Side-chain changes in a minibinder against a tellurium resistance protein

The target is a tellurium resistance protein from Streptosporangiaceae, or possibly one domain of it.

Target sequence: MPDDHRGPDDHREPDDYREPDDYRVVLTKEAPRMSIPRGGGQMRINLDWRSSETVPVDLDLCCLWELTDGSRGCVQALGDKFRVPKDGADPVIMLDRDERRGGSGGENMIVDMAQVHLIRRILVFAHIFDGVPNWAAAGAVTTVFPVSGPPIEVMLDDANPRARVCAVFMLHRVGEELGIRREMRYFSRGHRGMDAAYQWGLTYRAGRKTYH

Starting binder sequence: DDLDDLAADLDLDSDDDDLDEEEIKKYEEFLKKAHPEMKKLAKEDNVEKNLDVVYKVWKKIEKVAPKDSPVMKEFKKVLKVVDEANNLEPVNEQ

Folding the sequences together gives this model.
């Protein structure tokens, strides 16, 4: 017998099919940073937004990454940059293409917290793939689900009509832990403007999504 | 090459949402001229300077022009240039 008797808790049809988190930490302009609790395992970063018949917005969850060996790159669907390292069994960062986990409108990225020692910094950003930017109508939120402890939210609540890129938050290594800092910076020059502002030193070309 | 000059006949800053057919045609003519200029600007990595004009035009036509109308078709051509200029991937990951 499948698990379909799980009623409200199992199929998530009503708004209460899962008990919402009773406690969340929201990073604000006034309280923009915290430490992420230690622990091995997978930390999940979710980007979710409103997309309806009247507000058809398509966002991508992305990051710029820098590892302790000085290597730098990007994880994003554009250009099929789904993980780092590109090869091998144990990605440090990857886009989670398994839609069984998220809500219907979200995208997910996984950070392997057992490999924090390899991470120097990760700049998480949201990118509007096509259409006219409308961040206010999208009401986007990133949520970090650490291995332990409450979810950490950063809301994309600034309306910038020109920008297709929002640098949402930075993860940075402090000792054996990761810190998170709210950024919320919009870049009308997109990837190139963001890269220059944070001195990532990458160069760019037109990207493609293979599966679209 | 500056979209502001091409948009001189358009009243982009008004709050007037009522565009008649003659006004919509002015937007369509602007967009037809803007498309090749935006392609040129994209090659120069200079699309950013003209986004305000493009998005102001959107605000004017989106409320009154049907989704499949000629003016909206021309807008989508311009928007695609903006999309392609902003849809980037890194080339020299270290």
């Amino acid at each position: 017998m499948p698990d379909d008797h799980r009623g409200p808790d199992d199929h998530r049809e009503p708004d209460d099919y899962r008990e919402p988190d009773d406690y969340r930490v929201v990073l604000t302009k006034e309280a923009p940073r915290m430490s992420i609790p230690r622990g091995g395992g997978q930390m999940r970063i979710n980007l979710d937004w409103r997309s309806s018949e009247t507000v058809p917005v398509d966002l991508d969850l992305c990051c710029l990454w820098e590892l302790t060996d000085g290597s730098r790159g990007c994880v994003q669907a554009l250009g099929d940059k789904f993980r780092v390292p590109k090869d091998g069994a144990d990605p440090v960062i990857m886009l989670d293409r398994d839609e069984r986990r998220g809500g219907s409108g979200g995208e997910n990225m996984i950070v392997d917290m057992a490999q924090v020692h390899l991470i120097r910094r990760i700049l998480v950003f949201a990118h509007i793939f096509d259409g006219v930017p409308n961040w206010a109508a999208a009401g986007a939120v990133t949520t970090v689900f650490p291995v332990s402890g409450p979810p950490i939210e950063v809301m994309l609540d600034d309306a910038n009509p020109r920008a297709r890129v929002c640098a949402v938050f930075m993860l940075h290594r402090v000792g054996e832990e990761l810190g998170i800092r709210r950024e919320m910076r919009y870049f009308s020059r997109g990837h190139r403007g963001m890269d220059a502002a944070y001195q990532w030193g990458l160069t760019y070309r037109a990207g493609r999504k293979t599966y679209h | 090459d500056d979209l502001d000059d091409l948009a001189a006949d358009l009243d982009l800053d008004s709050d007037d949402d009522d565009l008649d057919e003659e006004e919509i045609k002015k937007y369509e003519e602007f967009l037809k001229k803007a498309h090749p200029e935006m392609k040129k600007l994209a090659k120069e990595d200079n699309v950013e300077k003209n986004l305000d004009v493009v998005y102001k035009v959107w605000k004017k036509i989106e409320k009154v022009a049907p989704k499949d109308s000629p003016v909206m078709k021309e807008f989508k051509k311009v928007l695609k240039v903006v999309d392609e200029a902003n849809n980037l991937e890194p080339v020299n990951e270290q």

None of these binders has been made or assayed; all structures and effects on binding are computed predictions.

1. The starting binder is the first reference, and it receives E89Y and E93L. Both glutamates form salt bridges with target K81, and E89 also pairs with target R205. The design is disfavored by the calculation. It cannot be placed reliably on the target, plausibly because two acids that complement a basic patch are gone.

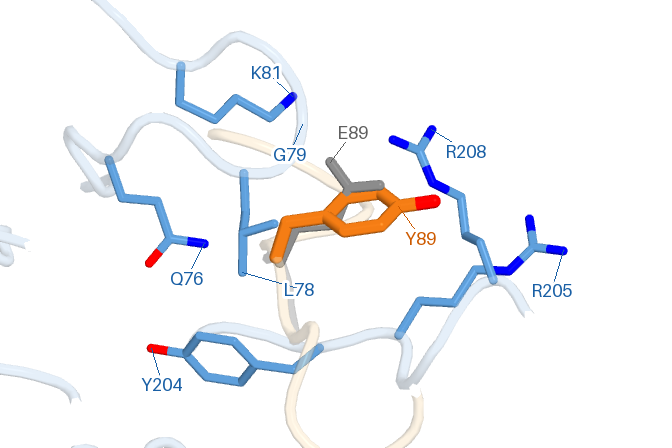
E89Y near target K81 and R205, with the old side chain gray, the new one orange and target residues blue. Each close-up shows one of several predicted models, with close polar atoms joined by dashes; the text follows the consensus of the predictions, so the two can differ.

2. The changes are N87R and V91Y. Binder N87 lies against target L78 and F129 and hydrogen-bonds to H127, while binder V91 rests along target T203 to R205. The pair is predicted to be tolerated without benefit, so the reference stands. R87 exchanges the H127 bond for a salt bridge with target D130, and Y91 keeps the valine's partners. Both retain their backbone hydrogen bonds, which may explain the tolerance.

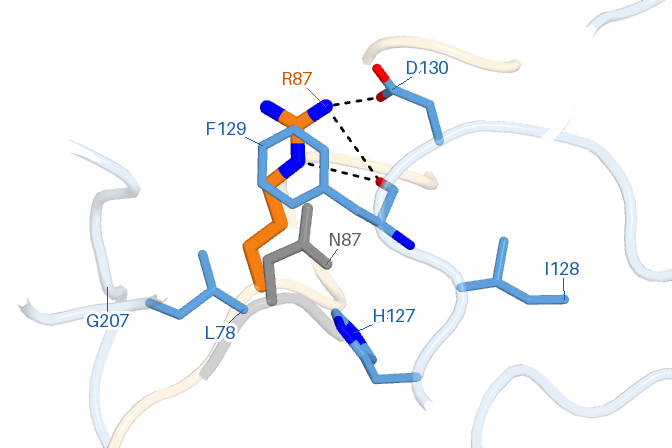
N87R beside target L78, H127, F129 and D130.

3. L51Y in the third helix is combined with D83N in the fourth. L51 only grazes target R162 and S188; D83 pairs with target R164 but also sits against the acidic D130. The design is expected to enhance affinity and becomes the reference. Y51 reaches target P133, R162 and R164, and N83 hydrogen-bonds to target D130. Added packing, relief of charge repulsion or both could be responsible.

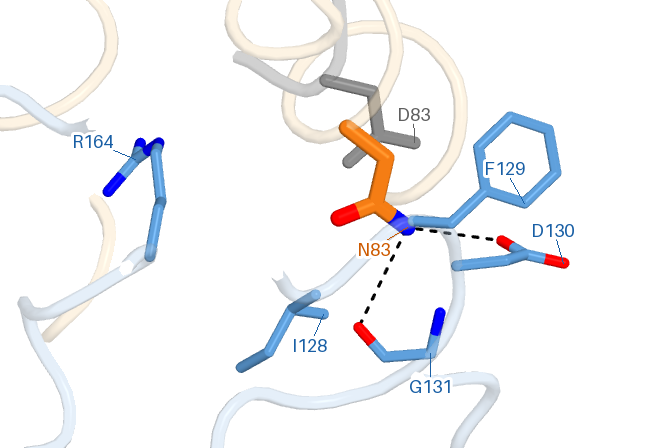
D83N beside target D130 and R164.

4. F75Q and N83H both alter the fourth helix, where F75 touches target V132 and N83 bonds to target D130. The design is predicted to be severely damaging, and no dependable binding arrangement emerges. Glutamine may weaken a hydrophobic contact or the binder's own fold, and histidine may fit poorly beside D130, but their effects cannot be separated.

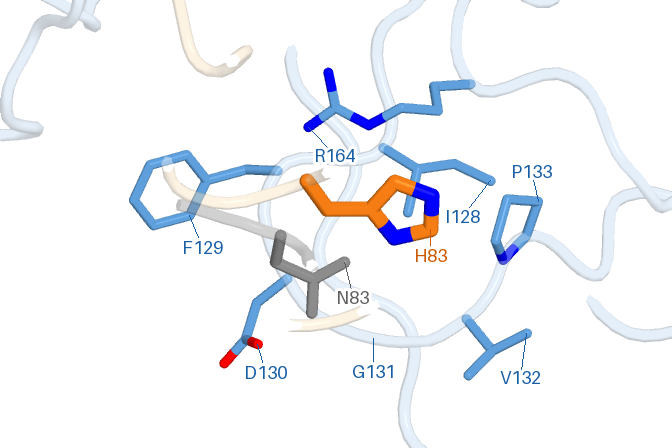
N83H near target D130, G131 and R164.

5. Y51F removes the hydroxyl from a ring touching target P133, R162 and R164. L88Y enlarges a strand residue nestled among target H191, R192, Y204 and R205. Together they are expected to reduce affinity. F51 retains only R164, while Y88 gains a hydrogen bond to R192 but loses its backbone bond to H191. The neighboring binder residues N87 and E89 also lose contacts, suggesting that the larger ring displaces the strand.

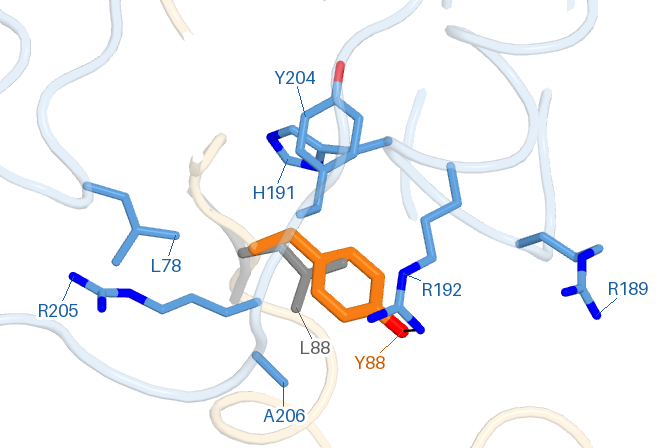
L88Y among target H191, R192, Y204 and R205.

6. W58F accompanies L88N. Binder W58 lies against target P56 and V132, and binder L88 occupies its site by target H191 and Y204. The calculation strongly disfavors this design and yields no trustworthy complex. Both changes remove nonpolar surface, so poorer hydrophobic packing at either site is a reasonable inference.

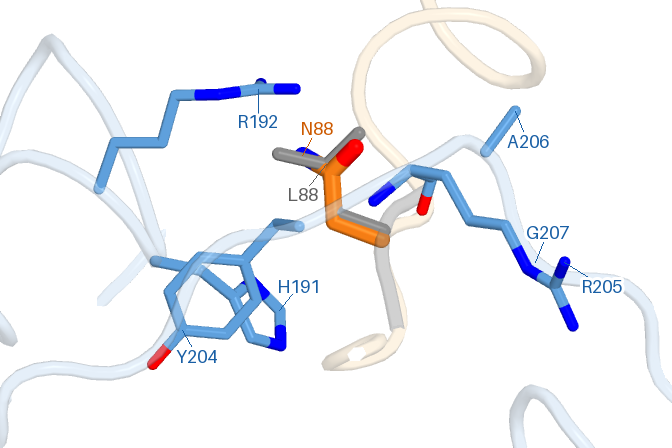
L88N near target H191, R192 and Y204.

7. The changes are E48F and N92M. In the reference, E48 only brushes target S188 and R189, while N92 touches target L202 and hydrogen-bonds to the backbone of G201 and T203. The design is expected to reduce affinity sharply, and its position on the target is uncertain. Methionine cannot reproduce the amide's hydrogen bonds, and phenylalanine removes a negative charge near an arginine; either loss may matter.

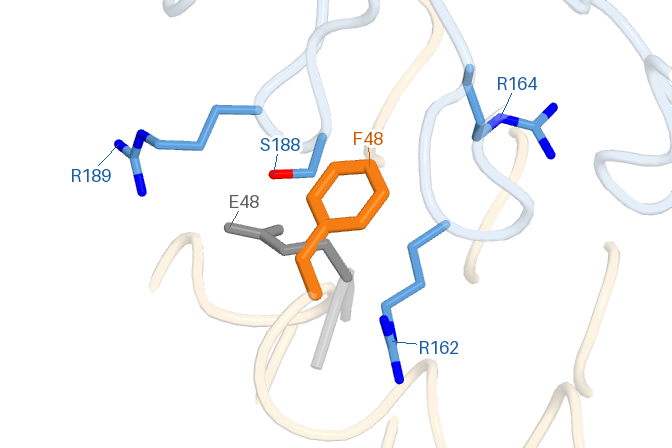
E48F near target S188 and R189.

8. Y51F is now paired with L88K, changing the ring beside target R162 and the leucine beside target R192. The combination is predicted to be damaging. Here F51 keeps the tyrosine's partners and adds target P161. K88 still touches target H191 and Y204, but brings its positive charge close to R192, making repulsion a likely contributor.

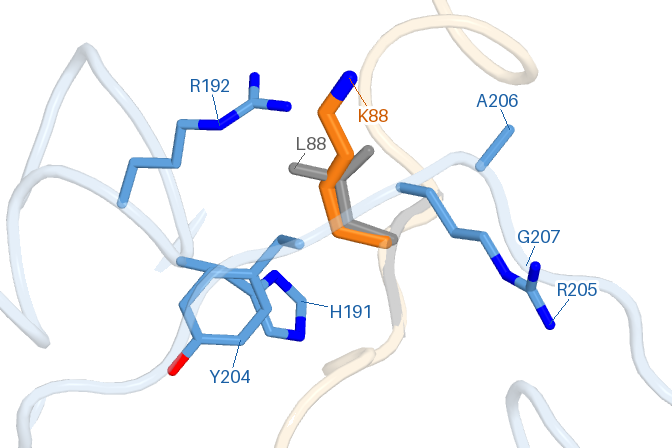
L88K beside target H191, R192 and Y204.

9. E89Q and P90R change adjacent residues of the binder's strand. E89 forms salt bridges with target K81 and R205, and P90 fits against target C74, K81, L202 and Y204. The design is heavily disfavored by the calculation, with no well-defined bound structure. Removing an acid and adding a base probably suits this positive surface poorly, and losing proline may also loosen the backbone.

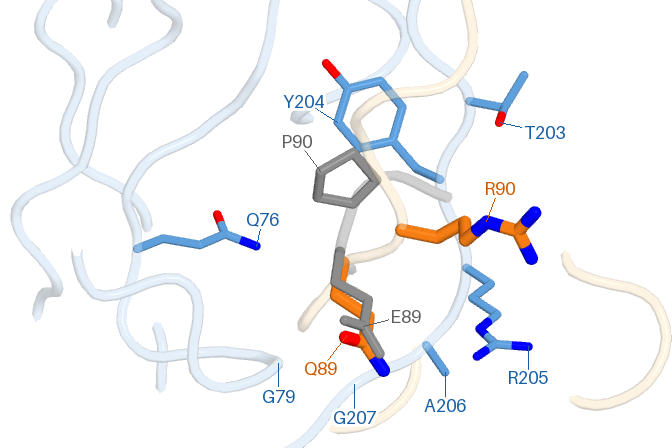
E89Q and P90R near target G79, Y204 and R205.

10. Y51M alone replaces the ring that contacts target P133, R162 and R164. The change is predicted to be tolerated, with about the same result as the reference, which is retained. M51 makes no persistent contact with the target, so the tyrosine's packing appears dispensable. This points indirectly to D83N as the useful change in design 3.

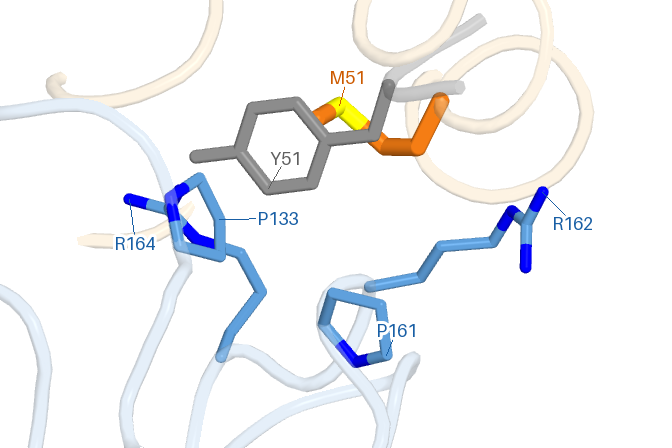
Y51M near target P133, R162 and R164.

11. Y51L restores the original leucine, and N86G removes a side chain at the end of the fourth helix. Both old residues touch target R164, and the N86 backbone bonds to target H127. The design is predicted to be advantageous and becomes the reference, carrying D83N and N86G. L51 touches only target R162, and G86 keeps the H127 bond. The contacts do not explain the gain, though glycine may ease the turn out of the helix.

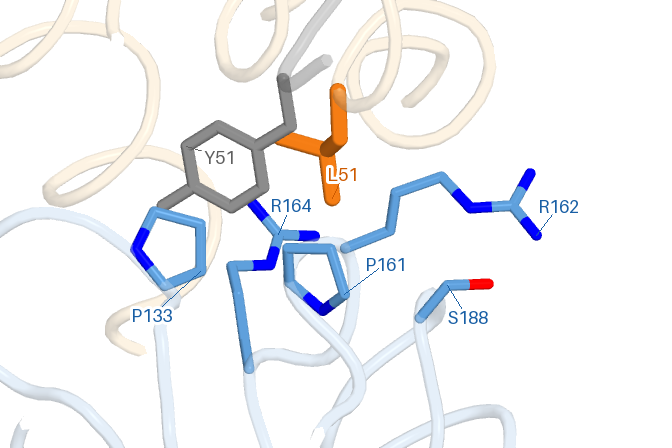
Y51L near target P133, R162 and R164.

12. L51F and N83E replace the leucine against target R162 and the amide bonded to target D130. The pair is expected to reduce affinity. F51 adds contact with target P133, and E83 bonds to the backbone of target G131 but returns a negative charge to the vicinity of D130. Repulsion there would be consistent with design 3.

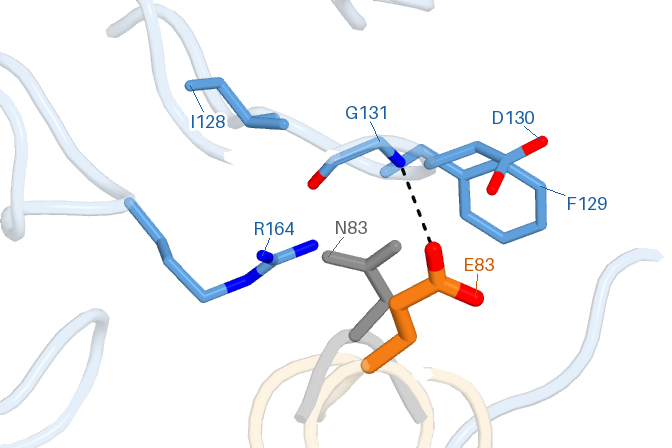
N83E beside target D130, G131 and R164.

13. L51M and L88Q replace two leucines, one against target R162 and the other among target H191, R192, Y204 and R205. The calculation disfavors the design. M51 adds target P133, and Q88 hydrogen-bonds to the backbone of H191 and R192. These bonds may not repay the cost of taking an amide out of water, although the change at 88 is not isolated.

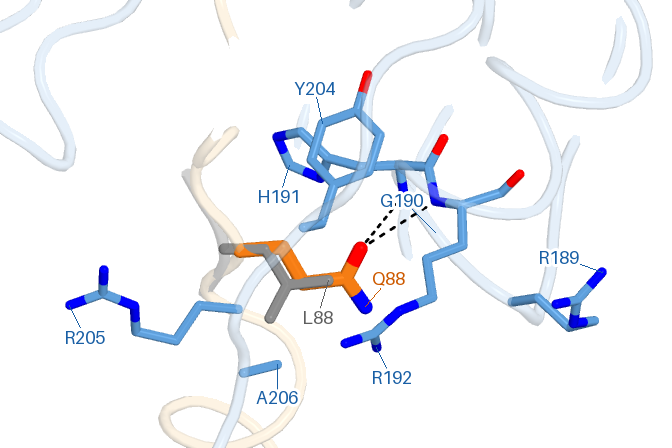
L88Q among target H191, R192, Y204 and A206.

14. L51K and N92D introduce two charges. L51 rests on target R162, while N92 touches target L202 and bonds to the T203 backbone. The design is predicted to be damaging. K51 instead bonds to the backbone of target S188, and D92 gives up the asparagine's contacts for a salt bridge with target K81. Those lost contacts, or a lysine near several target arginines, may outweigh the new interactions.

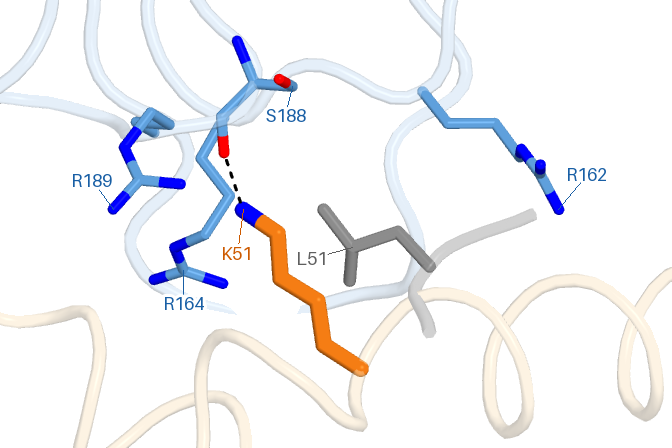
L51K near target R162, S188 and R189.

15. N50G changes a third-helix residue that has no lasting contact with the target. The design is favored by the calculation and becomes the reference. G50 makes no such contact either, but binder E48 gains a salt bridge with target R189 and contact with S188, and binder D45 settles against target R192. Binder N83 loses its hydrogen bond to target D130. The effect appears indirect, perhaps through a small adjustment of the helix.

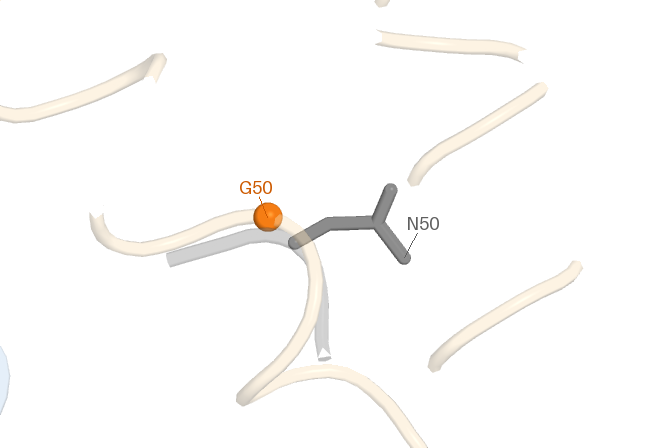
N50G, with no target residue near enough to be drawn.

Design 15 is the best overall. It carries N50G, D83N and N86G, has a confidently modelled interface, and is strongly favored over the starting binder by the calculation.

Final binder sequence: DDLDDLAADLDLDSDDDDLDEEEIKKYEEFLKKAHPEMKKLAKEDNVEKGLDVVYKVWKKIEKVAPKDSPVMKEFKKVLKVVNEAGNLEPVNEQ

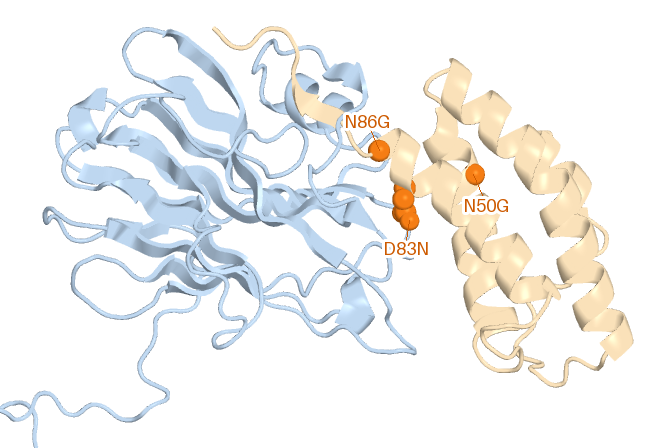
The final complex, with the target pale blue, the binder pale orange and side chains that differ from the start as orange spheres.

The predictions favor a binder whose residues 87 to 91 form backbone hydrogen bonds along target T203 to G207. This segment does best with leucine at 88, glutamate at 89 between target K81 and R205, and proline at 90, followed by asparagine at 92 and glutamate at 93. Positions 87 and 91 accept larger side chains. On the binder's helices, hydrophobic W58, F75 and L79 cover target V132, while the binder acids D45, E48 and D52 meet target arginines. A neutral amide is preferred at 83, glycine suits 50 and apparently 86, and 51 need not be aromatic.

The predictions argue against an acid beside target D130, added positive charge near the target's basic residues, polar or aromatic replacements for binder L88, and loss of the acids facing target K81 or the hydrophobic cover on target V132. Most of these preferences are inferred from paired changes; only N50G shows a predicted benefit in isolation.